Client: The target is a DUF6968 domain-containing protein from Sorangium: MPDVIAERTISLTLPSGTKESIRVRLWAPEYRPSALCWEADVEVAGAGEAHKTHGVGIDAFQALYGALHLIPAMLSSYEGNGQLSWFDEEWTGFPEINLTNA

The starting minibinder has 75 residues: MTFKEKLELILDEMYFELEAAKTKEEKEAVKRKAKKKIDNLIKEIEKSPNKKEAKMYIKLAKYNYIFFSKFFGGN

Computed backbone of the complex, before any changes:
Amino acid sequence: MPDVIAERTISLTLPSGTKESIRVRLWAPEYRPSALCWEADVEVAGAGEAHKTHGVGIDAFQALYGALHLIPAMLSSYEGNGQLSWFDEEWTGFPEINLTNA
Amino acid sequence: MTFKEKLELILDEMYFELEAAKTKEEKEAVKRKAKKKIDNLIKEIEKSPNKKEAKMYIKLAKYNYIFFSKFFGGN
């Protein structure tokens, strides 16, 4: 099984003031013969939800790049529940896709 | 099928068609076909009563289309 190579805890502050922990985990990229490409799994879990997906690429770097950019999409499921933060900053520290560079 | 499964099927098809394409014109045709399928899936997701899930899957669909186009669809 691949190893978790990075993780981060994001705070979700509910309207009540209660704080929930949202854990982001990234696994080591690996070439998957069934997919004929590299994949890097990423999971966002907490507050009764869990979402997992993977970045893809011709190599491990592309898979990691993709996985990191998918994290904000997965975190967006929590935006209706409350305010996401990291170190009391509203930015969670993950890269976002700029559609003008797409 | 779930939105996740539908998205995965579109992306899997797009990947294999891009890998088989030999010319820039063929790759562009694959990208246009996949974009149409992604746009139709987004319209379906927009009808979902689960607005939190819909927001997430619309973003995942858009981001993955961009990544597959860039990583597998270039010269």
């Amino acid at each position: 099984m691949p190893d978790v190579i990075a993780e981060r805890t994001i705070s979700l502050t509910l309207p009540s003031g209660t704080k929930e922990s949202i854990r982001v985990r990234l696994w080591a990229p690996e070439y998957r013969p069934s997919a004929l490409c590299w994949e890097a799994d990423v999971e966002v879990a907490g507050a009764g939800e869990a979402h997992k997906t993977h970045g893809v690429g011709i190599d491990a770097f592309q898979a990691l790049y993709g996985a990191l950019h998918l994290i904000p999409a997965m975190l967006s499921s929590y935006e209706g529940n409350g305010q996401l933060s990291w170190f009391d900053e509203e930015w969670t520290g993950f890269p976002e896709i700029n559609l003008t560079n797409a | 099928m779930t939105f996740k499964e539908k998205l995965e099927l579109i992306l899997d098809e797009m990947y294999f068609e891009l890998e088989a394409a030999k010319t820039k014109e063929e790759k562009e045709a694959v990208k246009r076909k996949a974009k149409k399928k992604i746009d139709n899936l987004i319209k379906e997701i927009e009808k979902s009563p689960n607005k939190k899930e819909a927001k997430m899957y619309i973003k995942l669909a858009k981001y993955n289309y961009i990544f597959f186009s860039k990583f597998f669809g270039g010269n």

Where do they meet?

Consultant: The binder's third helix lies along a largely nonpolar target surface that includes Val56, Tyr65, Leu70, Ala73 and Met74. Its first helix reaches the target strand carrying Leu36 and Cys37. All structures and binding outcomes here are computed, not measured. Each variant is compared with the template, the best design so far.

Client: What about glutamate in place of Leu60, with leucine in place of Phe71?

Consultant: The pair is expected to hurt. In the template, Leu60 rests on target Leu70 and Ala73, and Phe71 on target Gln62 and Tyr65. The variant has no reliable placement. Burying a charge may be costly, but the two edits cannot be separated.

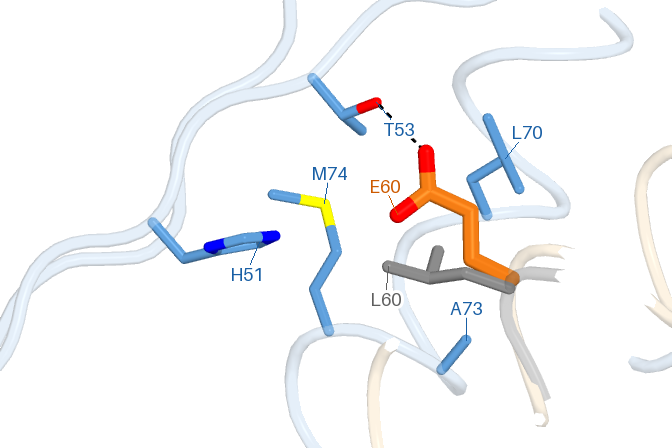
Glutamate (orange) in place of Leu60 (gray), with target residues including Leu70, Ala73 and Met74 in blue. Only one of the repeated predictions is pictured each time, with dashes for its possible hydrogen bonds; only those that persist from model to model count as bonds in the text.

Client: Asparagine in place of Lys52?

Consultant: A predicted gain, and this becomes the template. Lysine forms a salt bridge with target Glu49 and a hydrogen bond with Asn81. Asparagine gives up the bridge but keeps the bond, touches target Ser77 and hydrogen-bonds to the Gly80 backbone. A shorter polar group seems to suit this spot.

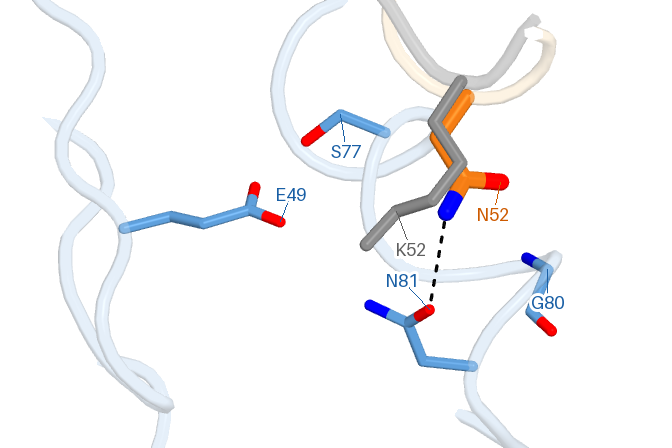
Asparagine in place of Lys52, with target Glu49, Ser77, Gly80 and Asn81.

Client: Leucine in place of Met56?

Consultant: That is expected to hurt badly. Methionine fits among target His51, Met74 and Ser77, whereas the variant cannot be positioned with confidence. Leucine is also nonpolar, so its branched shape may be the problem.

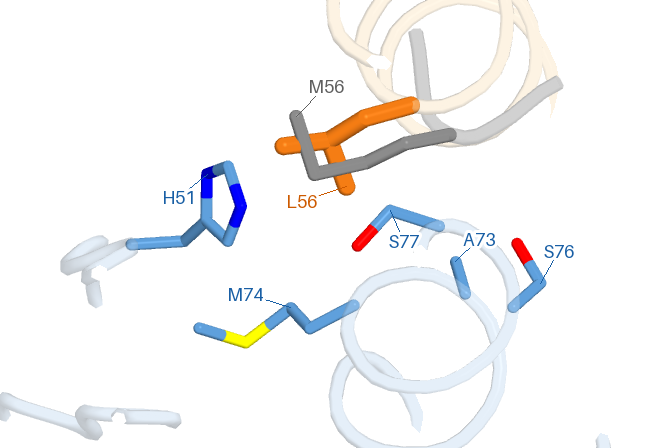
Leucine in place of Met56, with target His51, Met74 and Ser77.

Client: And leucine in place of Phe72?

Consultant: The prediction is essentially unchanged, so the template stays. The ring covers target Cys37, Val56, Gly57 and Ile58, while leucine keeps only Gly57. Binder Phe67 also loses target Leu70, though a new hydrogen bond from the binder's Phe71 backbone to target Gln62 may compensate.

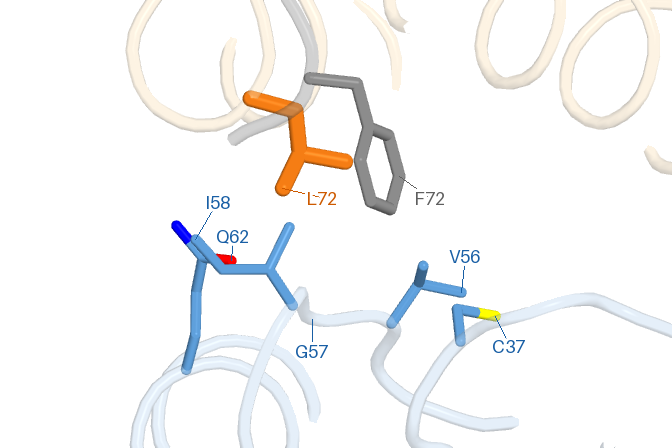
Leucine in place of Phe72, with target Cys37, Val56, Gly57 and Ile58.

Client: Arginine in place of Leu60?

Consultant: A large predicted loss, with no dependable arrangement of the complex. Leucine faces target Leu70 and Ala73, which probably offer a long, charged side chain neither room nor a polar partner.

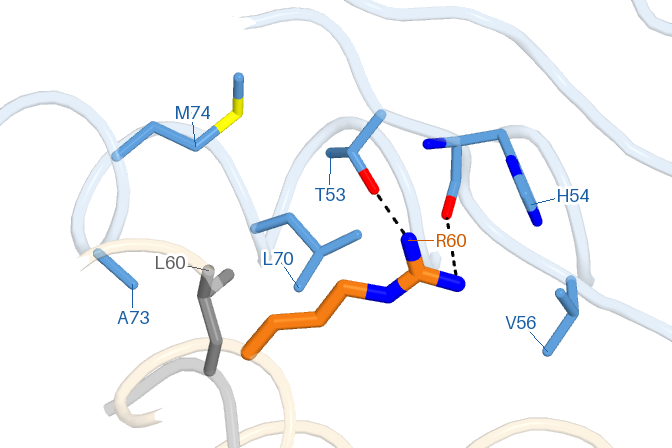
Arginine in place of Leu60, with target Leu70, Ala73 and Met74.

Client: How about valine in place of Met56?

Consultant: It is expected to hurt, and the binder's position becomes uncertain. Short, branched valine probably cannot match methionine's reach toward target His51, Met74 and Ser77. It also favors helices less.

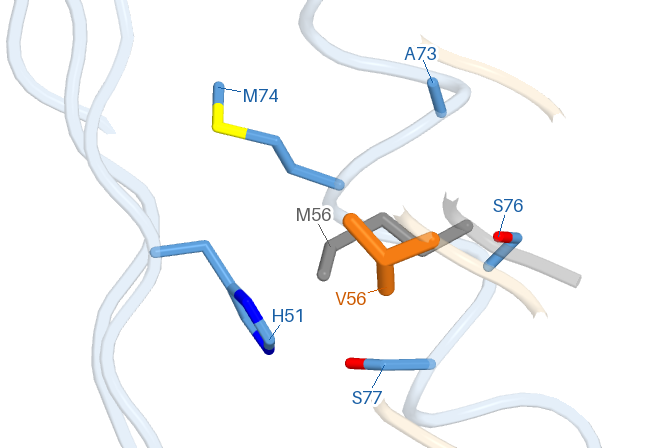
Valine in place of Met56, with target His51, Met74 and Ser77.

Client: Leucine in place of Phe67?

Consultant: This is expected to help greatly, and it enters the template. Leucine retains target Tyr65, Gly66, Leu70 and Ile97, dropping His69. Binder Asn64 and Ile66 now reach target Leu70 and Ile97 respectively, although binder Tyr63 loses Leu70 and Phe72 loses target Cys37. The smaller side chain may let the helix settle more comfortably.

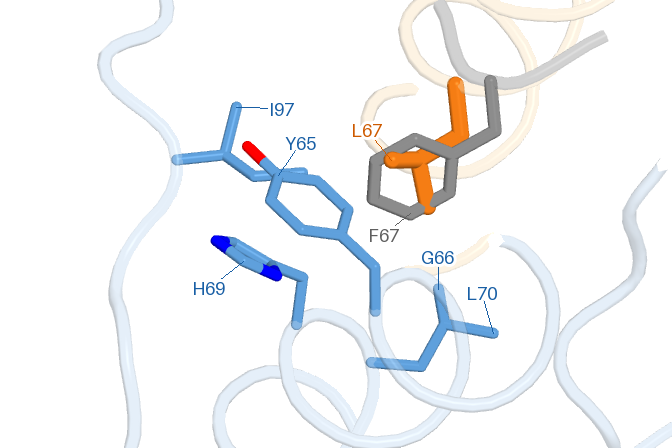
Leucine in place of Phe67, with target Tyr65, Gly66, His69, Leu70 and Ile97.

Client: Histidine in place of that Leu67?

Consultant: A predicted loss. Histidine hydrogen-bonds to the target's Val56 backbone but abandons leucine's packing against Tyr65, Gly66, Leu70 and Ile97, and neighboring contacts shift. The polar bond apparently cannot repay the lost nonpolar fit.

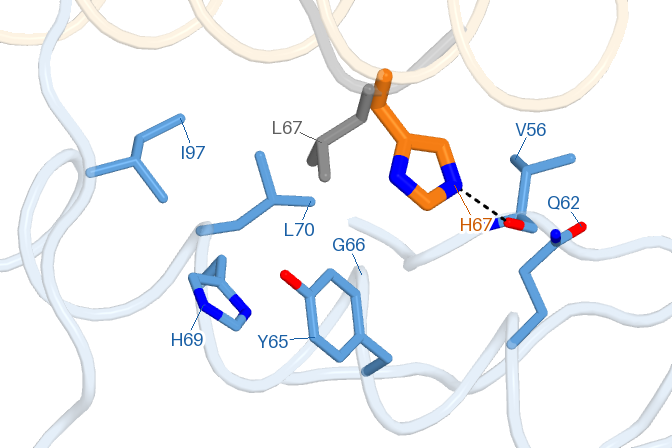
Histidine in place of Leu67, with target Val56, Tyr65, Leu70 and Ile97.

Client: Isoleucine in place of Asn64, plus glutamine in place of Leu67?

Consultant: Together they are expected to hurt severely. Both original residues touch target Leu70, and no trustworthy placement emerges without them. Polar glutamine may suit leucine's nonpolar patch poorly, but isoleucine could share the blame.

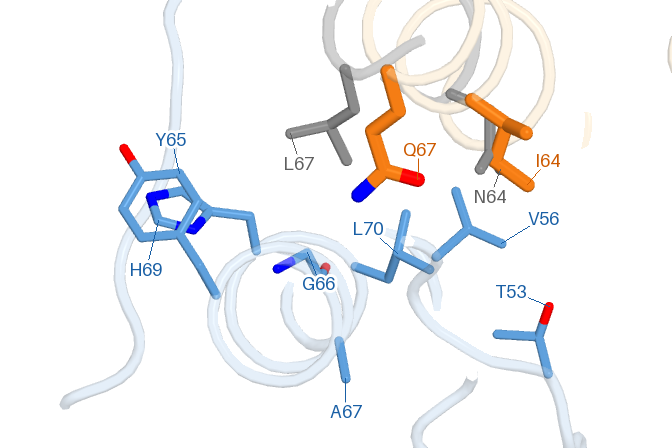
Isoleucine in place of Asn64 and glutamine in place of Leu67, with target Val56, Tyr65 and Leu70.

Client: Glutamine in place of Met56, with threonine in place of Phe71?

Consultant: The predicted loss is large, and the new contacts are unresolved. Methionine's seat by target His51 and Met74 receives a polar group, while the ring against target Gln62 and Tyr65 disappears. Either edit could be responsible.

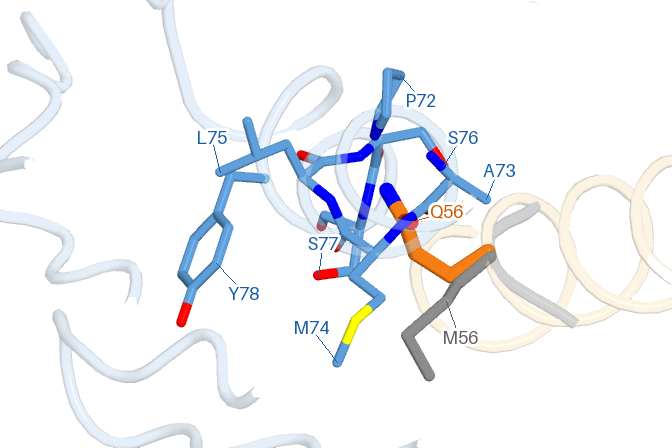
Glutamine in place of Met56, overlaid on the template's pose, with target Ala73, Met74 and Ser77.

Client: What about tyrosine in place of Phe71?

Consultant: That is expected to hurt. Both rings lie against target Gln62 and Tyr65, so the contacts do not explain it. Perhaps the added hydroxyl loses water without finding a partner.

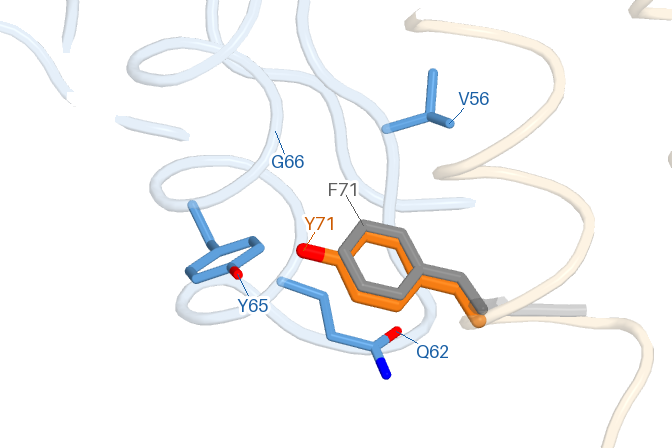
Tyrosine in place of Phe71, with target Gln62 and Tyr65.

Client: Leucine in place of Glu19, on the first helix?

Consultant: A predicted gain, carried into the template. Glutamate only grazes target Leu36, and leucine merely brushes Ile58. However, binder Tyr15 gains target Ile58, and binder Phe16 gains target Ala35. Removing a charge beside this nonpolar patch may help the neighbors pack.

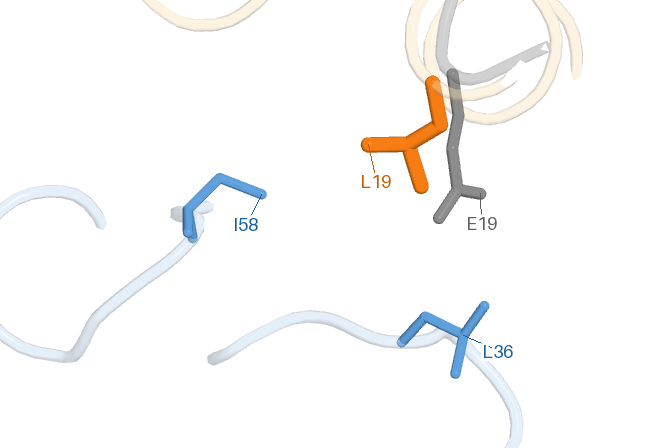
Leucine in place of Glu19, with target Leu36 and Ile58.

Client: Tryptophan in place of Tyr63?

Consultant: It is expected to hurt a great deal. Tryptophan keeps target Ile97 and Leu99, trades Ala73 for His69 and Leu70, and hydrogen-bonds to the His69 backbone. Yet binder Tyr15 loses target Ile58, and binder Lys62 loses target Leu99. The bulkier ring may disturb the wider fit.

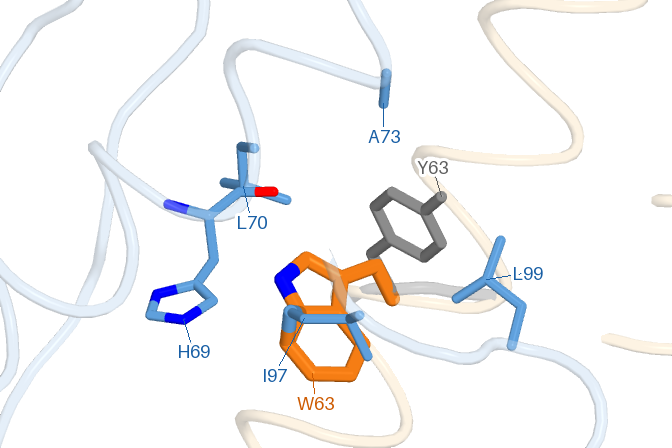
Tryptophan in place of Tyr63, with target His69, Leu70, Ala73, Ile97 and Leu99.

Client: Phenylalanine back in place of Leu67?

Consultant: A large predicted loss. The ring adds target His69 to leucine's contacts, but binder Ile66 separates from target Ile97, and binder Tyr15 from target Ile58. Extra bulk here seems to cost packing elsewhere.

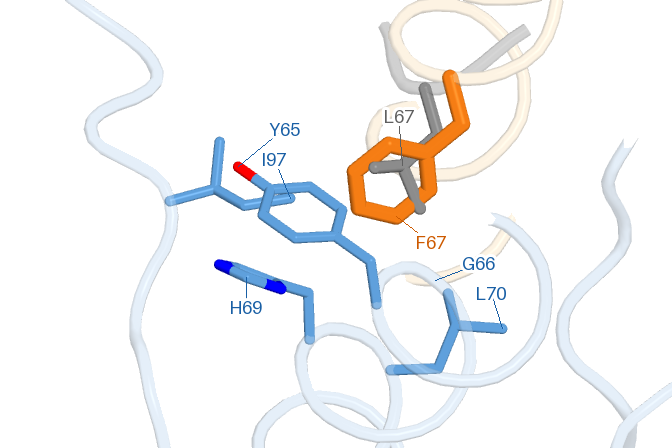
Phenylalanine in place of Leu67, with target Tyr65, His69, Leu70 and Ile97.

Client: Lysine in place of Tyr15, together with valine in place of Tyr63?

Consultant: The pair is expected to help, and both join the template. Tyr15 hydrogen-bonds to the target's Leu36 backbone and touches Leu36, Cys37 and Ile58; lysine instead bonds to the Ala35 backbone. Valine keeps target Leu99 and exchanges Ala73 and Ile97 for Leu70, which binder Asn64 and Leu67 relinquish. Binder Phe72 regains target Cys37. Neither edit can be credited alone.

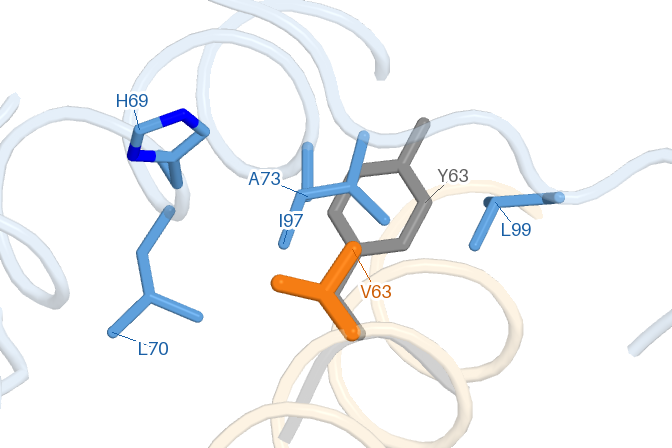
Valine in place of Tyr63, with target Leu70, Ala73, Ile97 and Leu99.

Client: Leucine in place of Phe16, and isoleucine in place of Leu60?

Consultant: Predicted binding is about level, so the template stands. Packing on target Ala35 and Leu36 fades to a light touch on Leu36, and isoleucine only skims target Leu70, Ala73 and Met74, where Leu60 rests on Ala73. Binder Lys59 gains target Leu99, possibly offsetting this.

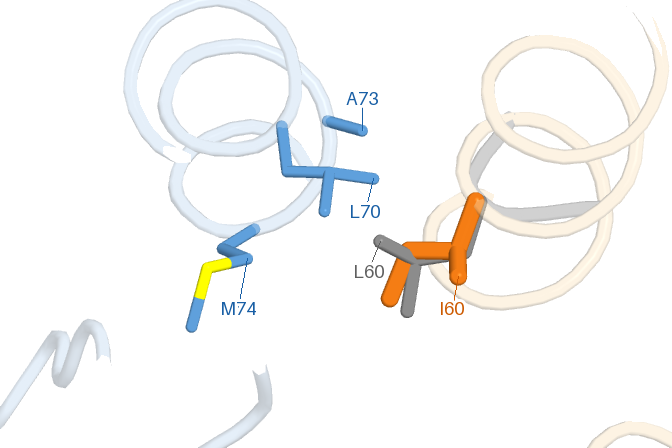
Isoleucine in place of Leu60, with target Leu70, Ala73 and Met74.

Client: Leucine in place of Lys15?

Consultant: The prediction is a loss. Contact with target Cys37 replaces the hydrogen bond to Ala35. Although binder Leu19 gains target Leu36, binder Phe16 loses target Ala35 and Leu36, and binder Phe72 loses Cys37. Lysine's bond may help align this edge.

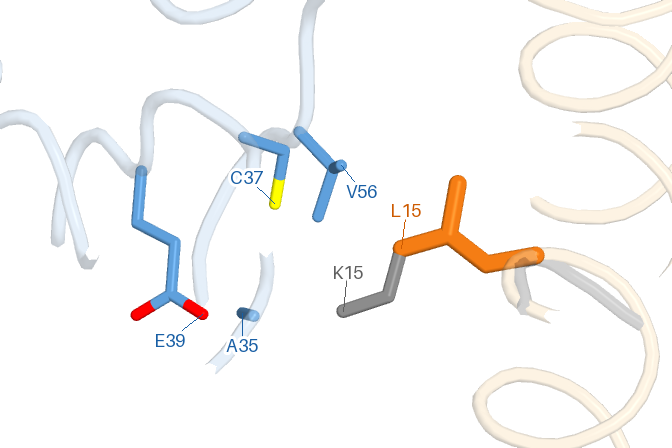
Leucine in place of Lys15, with target Ala35 and Cys37.

Client: Which design comes out best?

Consultant: The one carrying Lys15, Leu19, Asn52, Val63 and Leu67, a large predicted gain over the start with a confidently modelled interface: MTFKEKLELILDEMKFELLAAKTKEEKEAVKRKAKKKIDNLIKEIEKSPNKNEAKMYIKLAKVNYILFSKFFGGN

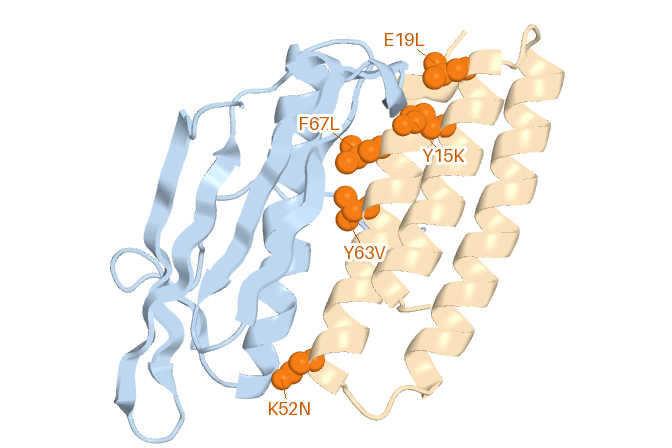
The final complex, with the target pale blue, the binder pale orange and the edited side chains as orange spheres.

Client: So what does this target want from a binder?

Consultant: The predictions favor a nonpolar face on the third helix, with carefully sized side chains. That means flexible Met56 against target His51, Met74 and Ser77, aliphatic Leu60 over target Ala73, Leu67 by target Tyr65 and Gly66, and Phe71 against target Gln62 and Tyr65. Binder Phe72 covers the target's Val56 region but tolerates leucine.

Around that face, they favor the binder's short, polar Asn52, nonpolar Leu19, and backbone-bonding Lys15 paired with compact Val63. They argue against charge at binder position 60, branching at 56, tryptophan at 63, aromatic or polar groups at 67, and tyrosine at 71. A side chain that adds contacts of its own can still leave the whole binder with a worse predicted fit.